Designing a minibinder for a Limosilactobacillus head-tail connector protein

Target, the Limosilactobacillus head-tail connector protein: MADEQQISTEDMLDYLNLDETPENKAVVDVTLKASQSWLQSAINENLSASVLNADDDYITAVKALASAMFYDRTLANGVPLGVKMLITILQGRYDKWPNNQNIKDSDTKPTNSKM

Starting binder: SAELERFRAELEEARDSPEAHERVIEEVRRSSALSPLQREMFVALGRNAESLEEGVETQIAFLDLLIPWAAQ

Modelled complex:
């Protein structure tokens, strides 16, 4: 279990430099879950959590979105640009997952635009 | 807002009914009480949950985060 990258509520509190109060834990817990669930659906709703949690770009996107949501609960400024860029990358990476776990064999470059 | 409070109450009633849960999701999809992004997050929490109970509980927690902030 030491190699799992799933971000915990405690890890996120540390990332945000917040005290581990019950109030902070409750807000971070739900913003983290909402960010993870939304990103999973935006990337590929058929992916397992274990696949995504092994991807550093996904973890980065989760942290960025949860941080934005913690400080701006309505997300009035929308999804951060860095998160949108990561979503595009991750969508390409997992385009045919899990029907075909060889997404790396599937060239993710827009080869049909060159060929 | 009163609409978010209603959704929360409807989720409580949906704990043992997948059909009722889907009705709440569809009501939320059409609701202006949440932003488009908040609606998408609500839907994702329900669809990506491993059980009806987990989905309902997490969606209630999500609404509880929003209710003190909701305008009107």
């Amino acid at each position: 279990m030491a190699d799992e990258q799933q971000i915990s509520t405690e890890d996120m509190l540390d990332y945000l430099n917040l005290d581990e109060t019950p109030e902070n834990k409750a807000v971070v817990d739900v913003t983290l879950k909402a960010s993870q669930s939304w990103l999973q659906s935006a990337i590929n709703e058929n992916l397992s959590a274990s696949v995504l949690n092994a991807d550093d770009d996904y973890i980065t996107a989760v942290k960025a979105l949860a941080s934005a949501m913690f400080y701006d609960r309505t997300l009035a400024n929308g999804v951060p640009l860095g998160v949108k860029m990561l979503i595009t990358i991750l969508q390409g990476r997992y385009d045919k997952w899990p029907n075909n776990q060889n997404i790396k064999d599937s060239d993710t470059k827009p080869t049909n635009s060159k060929m | 807002s009163a609409e978010l409070e209603r959704f929360r109450a409807e989720l409580e009633e949906a704990r043992d009914s997948p059909e009722a849960h889907e009705r709440v999701i569809e009501e939320v999809r059409r609701s202006s009480a949440l932003s488009p992004l908040q609606r998408e997050m609500f839907v994702a929490l329900g669809r990506n949950a491993e059980s009806l109970e987990e989905g309902v509980e997490t969606q209630i927690a999500f609404l509880d985060l929003l209710i003190p902030w909701a305008a009107q």

Every structure and outcome here is a computational prediction, and none comes from an assay.

1. What happens to binding with two substitutions, methionine 41 to glycine in the binder's helix 3 and phenylalanine 62 to methionine in helix 4? Result: It likely falls sharply, so the starting binder remains the running best. Met41 ordinarily packs against target Trp38, Leu65, Met69 and Leu75, and Phe62 against target Val30 and Ala34. The mutant has no reliable pose. Lost hydrophobic packing is a plausible cause, though either substitution could be responsible.

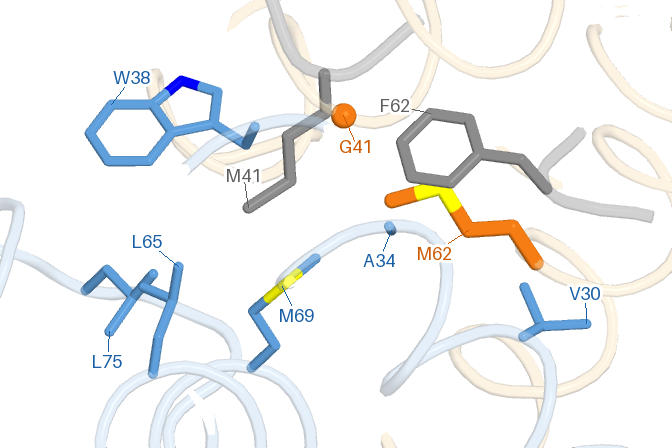
Methionine 41 to glycine and phenylalanine 62 to methionine near target Val30, Trp38 and Met69, with old side chains gray, new ones orange and target residues blue. Each close-up shows one of several predicted models, with close polar atoms joined by dashes; only those that persist from model to model count as bonds in the text.

2. Were the binder to carry alanine 44 to isoleucine, in helix 3, how would it fare? Result: Likely worse than the running best, which stands. Ala44 rests against target Ser37, whereas the mutant cannot be placed with confidence. A branched side chain may be too bulky here.

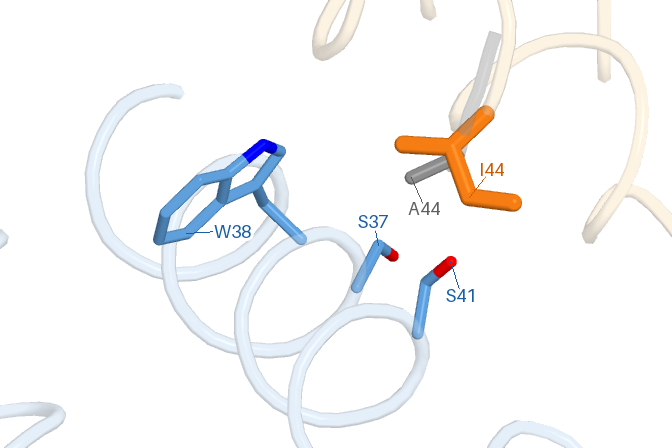
Alanine 44 to isoleucine, with target Ser37, Trp38 and Ser41.

3. In what direction, if any, would glutamate 40 to lysine, in helix 3, move binding? Result: Downward, by prediction, and glutamate stays. Glu40 hydrogen-bonds to target Trp38, which lysine only grazes. Lysine's side chain cannot accept a hydrogen bond from the tryptophan's ring NH, which may contribute, as may the reversed charge.

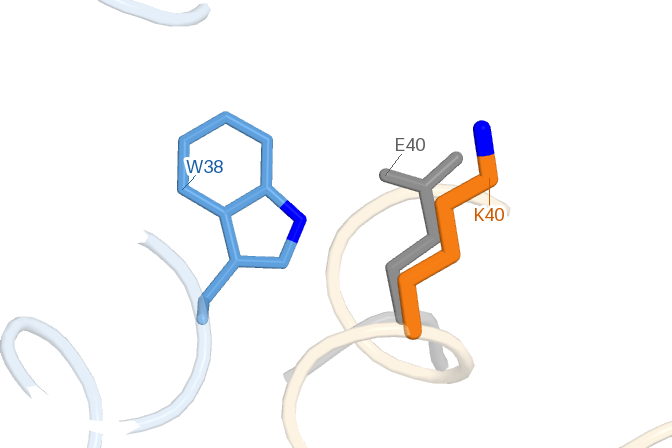
Glutamate 40 to lysine, with target Trp38.

4. If the running best acquires glutamine 38 to leucine, in helix 3, which way does binding move? Result: Upward, most likely, and this mutant becomes the running best. Glutamine hardly reaches target Thr74, while leucine packs against both Thr74 and Leu75. Binder Ser35 also gains a hydrogen bond to the target's Thr74 backbone, and binder Leu37 meets target Gly78, though binder Ala61 leaves target Val30. A nonpolar side chain seems to suit this target loop.

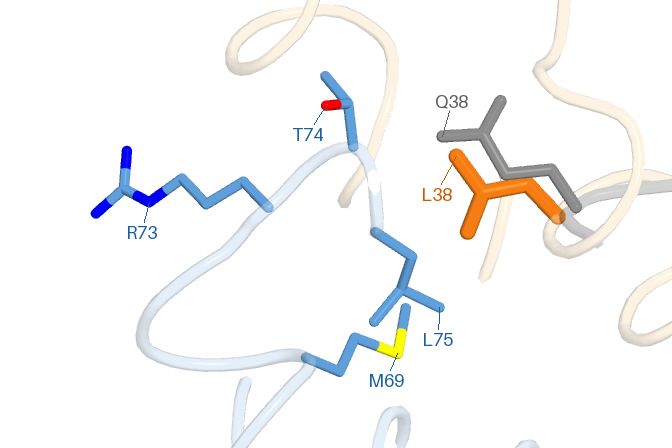
Glutamine 38 to leucine, with target Met69, Arg73, Thr74 and Leu75.

5. Would leaving out leucine 45 to tyrosine, in helix 3, mean missing a better binder? Result: No, predicted binding declines steeply, and leucine is kept. Leu45 lies against Lys33, Ala34 and Ser37 on a target helix, and with tyrosine no dependable pose emerges. The longer, rigid ring probably cannot fit there.

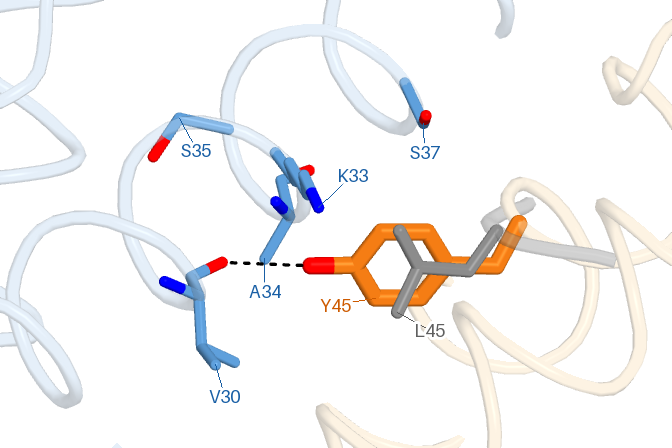
Leucine 45 to tyrosine, with target Lys33, Ala34 and Ser37.

6. What happens to binding with leucine 37 to phenylalanine and glutamate 40 to isoleucine, both in helix 3? Result: It likely drops a long way, and neither is kept. Leu37 nestles among target Trp38, Leu75, Gly78 and Val79, and Glu40 hydrogen-bonds to that same tryptophan. The mutant's placement is uncertain. Phenylalanine might crowd the patch and isoleucine removes a polar partner, but their effects cannot be separated.

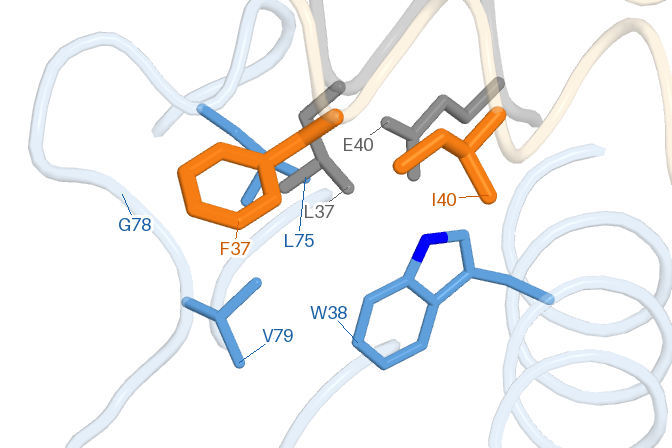
Leucine 37 to phenylalanine and glutamate 40 to isoleucine, with target Trp38, Leu75, Gly78 and Val79.

7. Were the binder to carry glutamate 40 to serine, how would it fare? Result: Likely better, and it takes over as the running best. Serine keeps the hydrogen bond to target Trp38 with a shorter, uncharged side chain. In helix 4, binder Ala61, Leu65 and Leu66 gain packing on target Val30, Arg73 and Thr74, respectively. Binder Ser35 loses its hydrogen bond, and Met41 loses a contact with target Ala34. The smaller residue may let the binder settle more comfortably.

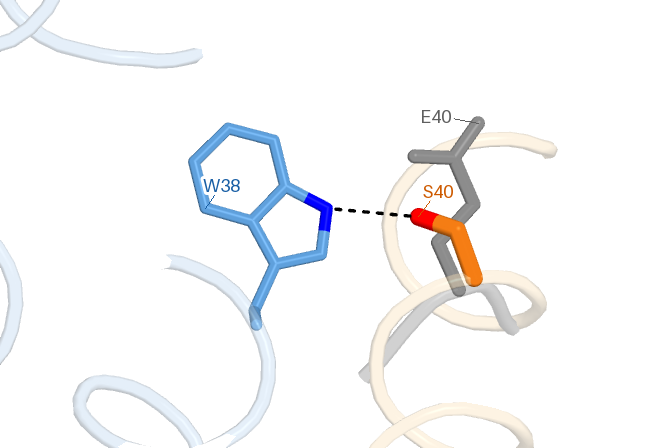
Glutamate 40 to serine, with target Trp38.

8. In what direction would alanine 44 to isoleucine move binding now that Leu38 and Ser40 are present? Result: Far downward, by prediction, so alanine stays. Isoleucine reaches beyond target Ser37 to Trp38 and Ser41, but binder Asn48 loses its hydrogen bonds to the target's Ser37 backbone and Ser41. The added bulk apparently displaces polar contacts worth more than the new packing.

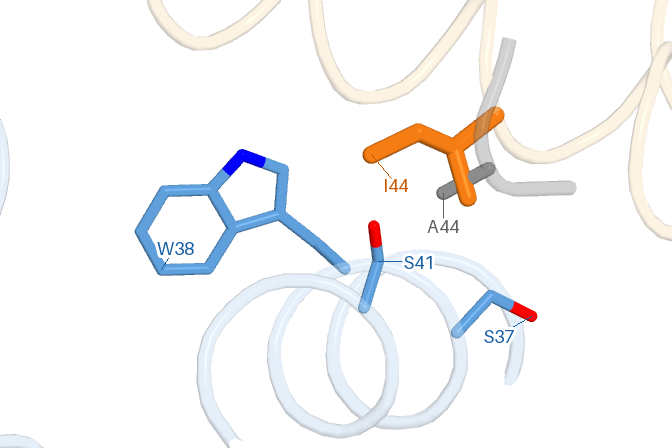
Alanine 44 to isoleucine, with target Ser37, Trp38 and Ser41.

9. If the running best acquires leucine 38 to asparagine and asparagine 48 to aspartate, both in helix 3, which way does binding move? Result: Downward, most likely, and both are set aside. Asn38 still touches target Thr74. Asp48 hydrogen-bonds to target Ser37, but gives up asparagine's bonds to that residue's backbone and to Ser41, along with its packing on target Gln40. Binder Ser40 also loses its bond to target Trp38. Aspartate lacks asparagine's hydrogen-bond donor, which could matter, but so could the loss of the nonpolar leucine.

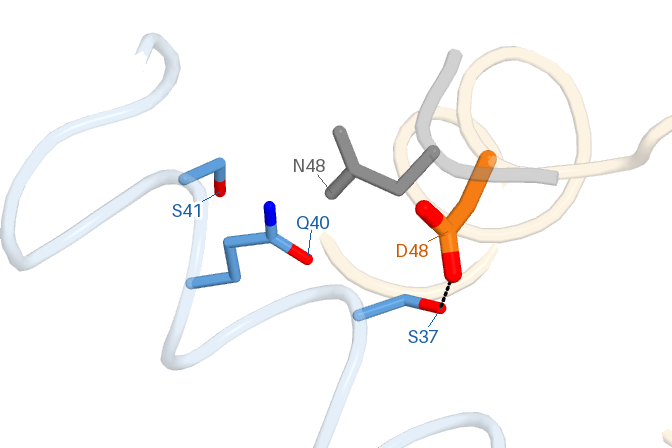
Asparagine 48 to aspartate, with target Ser37, Gln40 and Ser41.

10. Would skipping arginine 47 to lysine, in helix 3, mean missing a better binder? Result: No, it is predicted to bind about the same, and arginine remains. Arg47 forms a salt bridge with Glu45 in a target loop, while lysine finds no lasting partner. That bridge appears to add little, as is common for ion pairs exposed to water.

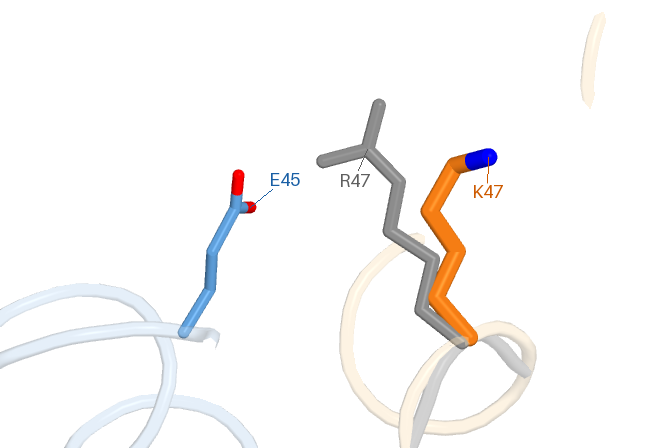
Arginine 47 to lysine, with target Glu45.

11. What happens to binding with leucine 65 to phenylalanine, in the binder's helix 4? Result: It likely goes down, leaving the running best unchanged. Phenylalanine keeps leucine's contacts with target Val27, Val30 and Arg73, adds Thr31 and Met69, and hydrogen-bonds to Arg73 through its backbone. However, binder Phe62 parts from target Met69, and binder Leu66 from target Thr74. The ring may win its contacts at its neighbors' expense.

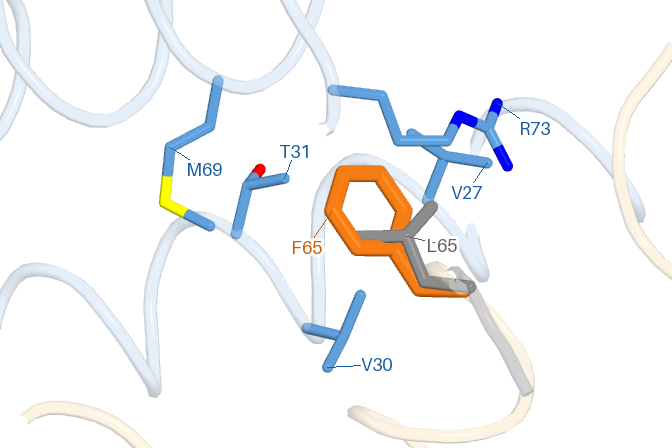
Leucine 65 to phenylalanine, with target Val27, Val30, Thr31, Met69 and Arg73.

12. Were the binder to carry leucine 66 to tyrosine and alanine 71 to leucine, both in helix 4, how would it fare? Result: Likely better, and both pass into the running best. Leu66 simply packs on target Thr74, whereas tyrosine packs on Met69 and Thr74 and hydrogen-bonds to the backbone of each. Leu71 reaches target Thr74, where alanine has no stable contact. Binder Trp69 gains target Val27 and Phe70 and a backbone hydrogen bond to Arg73, while binder Leu65 leaves target Val27 and Val30, and Phe62 leaves target Met69. The helix seems to find a new seating, and this mutant alone cannot divide the credit.

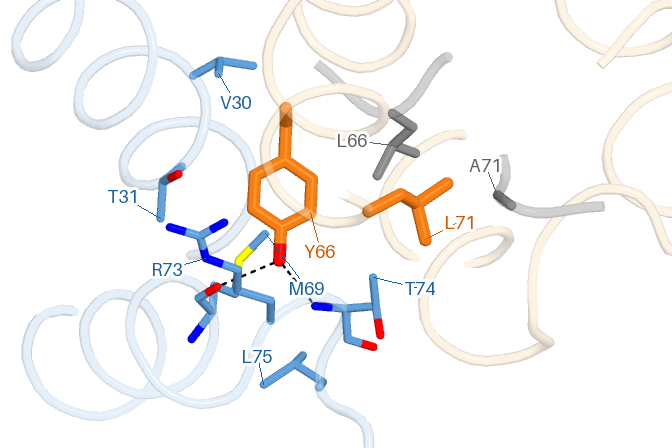
Leucine 66 to tyrosine and alanine 71 to leucine near target Met69, Arg73 and Thr74, with the old binder laid onto the new pose.

13. In what direction, if any, would tyrosine 66 to valine move binding? Result: Downward, by prediction, so tyrosine stays. Valine only brushes target Met69, Arg73 and Thr74, and the hydrogen bonds to the target backbone disappear. Since Leu71 is unchanged, tyrosine appears to matter in itself, probably through its reach and its hydroxyl, which both valine and leucine lack.

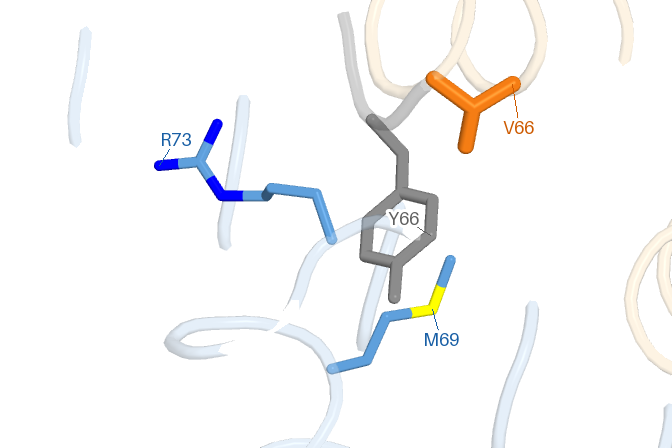
Tyrosine 66 to valine near target Met69 and Arg73, with the old binder laid onto the new pose.

14. If the running best acquires methionine 41 to glutamate and alanine 44 to methionine, which way does binding move? Result: Steeply downward, most likely, and neither is carried forward. No trustworthy pose replaces the packing of Met41 on target Trp38, Leu65, Met69 and Leu75, or of Ala44 on target Ser37. Burying a charge in a hydrophobic patch is costly, and methionine may crowd position 44, so either could be to blame.

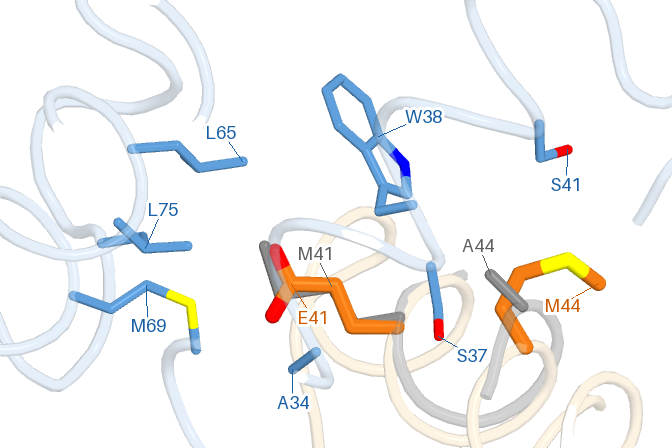
Methionine 41 to glutamate and alanine 44 to methionine, with target Ser37, Trp38, Leu65, Met69 and Leu75.

15. Would passing over alanine 44 to tyrosine mean missing a better binder? Result: No, predicted binding declines, and alanine is retained. In place of alanine's packing on target Ser37, Tyr44 makes a backbone hydrogen bond to it and packs on target Trp38 and Ser41. Binder Asn48 gains a bond to target Ser37 but slips off Gln40, and binder Tyr66 loses its hold on target Met69. As with isoleucine, bulk here seems to disturb contacts elsewhere.

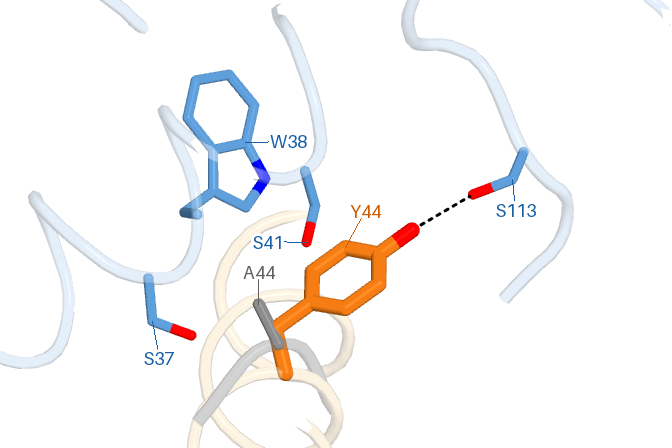
Alanine 44 to tyrosine, with target Ser37, Trp38 and Ser41.

16. What happens to binding with serine 40 to glycine, in helix 3, and threonine 58 to arginine, in helix 4? Result: It likely stays put, and the running best stands. Glycine loses the hydrogen bond to target Trp38 and scarcely contacts it, while arginine packs on target Lys33 as threonine does. The two effects may offset each other, or small size may matter more at position 40 than the bond.

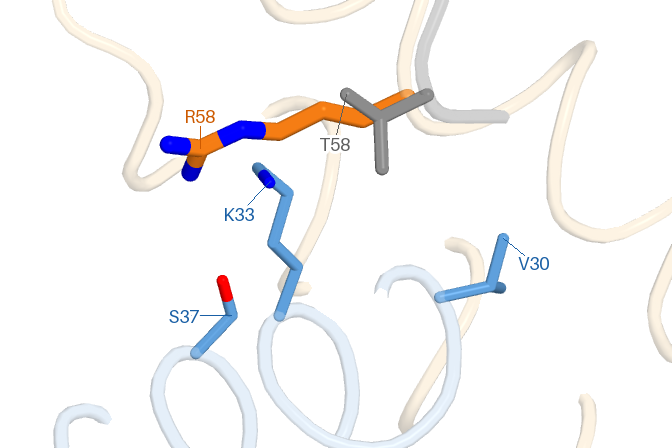
Threonine 58 to arginine, with target Val30, Lys33 and Ser37.

The best design overall is mutant 12, which carries glutamine 38 to leucine, glutamate 40 to serine, leucine 66 to tyrosine and alanine 71 to leucine. It is predicted to bind far better than the starting binder, with a confidently modelled interface.

Final binder: SAELERFRAELEEARDSPEAHERVIEEVRRSSALSPLLRSMFVALGRNAESLEEGVETQIAFLDLYIPWALQ

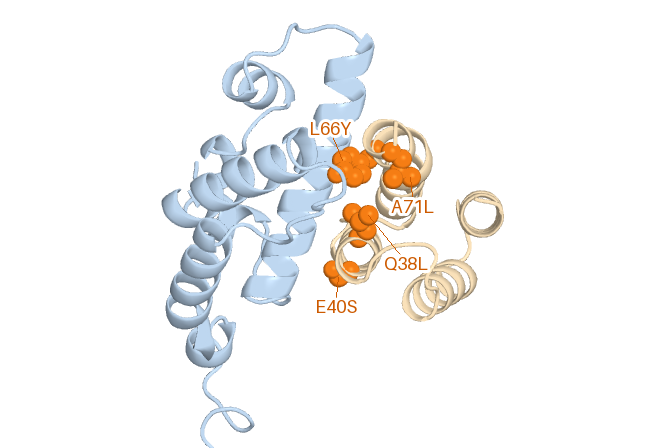
The whole final complex, with the target pale blue, the binder pale orange and side chains that differ from the start as orange spheres.

What does this target want from a binder? In helix 3, the predictions favor flexible hydrophobic side chains: Leu37 and Met41 against target Trp38 and Leu75, Leu38 against target Thr74, and Leu45 against target Lys33 and Ala34. Between them they favor small residues, serine at 40 and alanine at 44, followed by Asn48 to hydrogen-bond with target Ser37 and Ser41.

In helix 4, they favor Tyr66, which packs on the target and bonds to its Met69 and Thr74 backbone. Around it, binder Phe62 covers target Val30 and Ala34, Trp69 covers target Val27, Phe70 and Arg73, and Leu71 meets target Thr74, though none of these three is tested alone.

The predictions argue against bulk at binder position 44, lysine at 40, tyrosine at 45, phenylalanine at 65 and valine at 66. Glycine or glutamate at 41, phenylalanine at 37 and aspartate at 48 are also suspect, but appear only in double mutants. On this surface, added contacts seem to help only when the rest of the interface can accommodate them.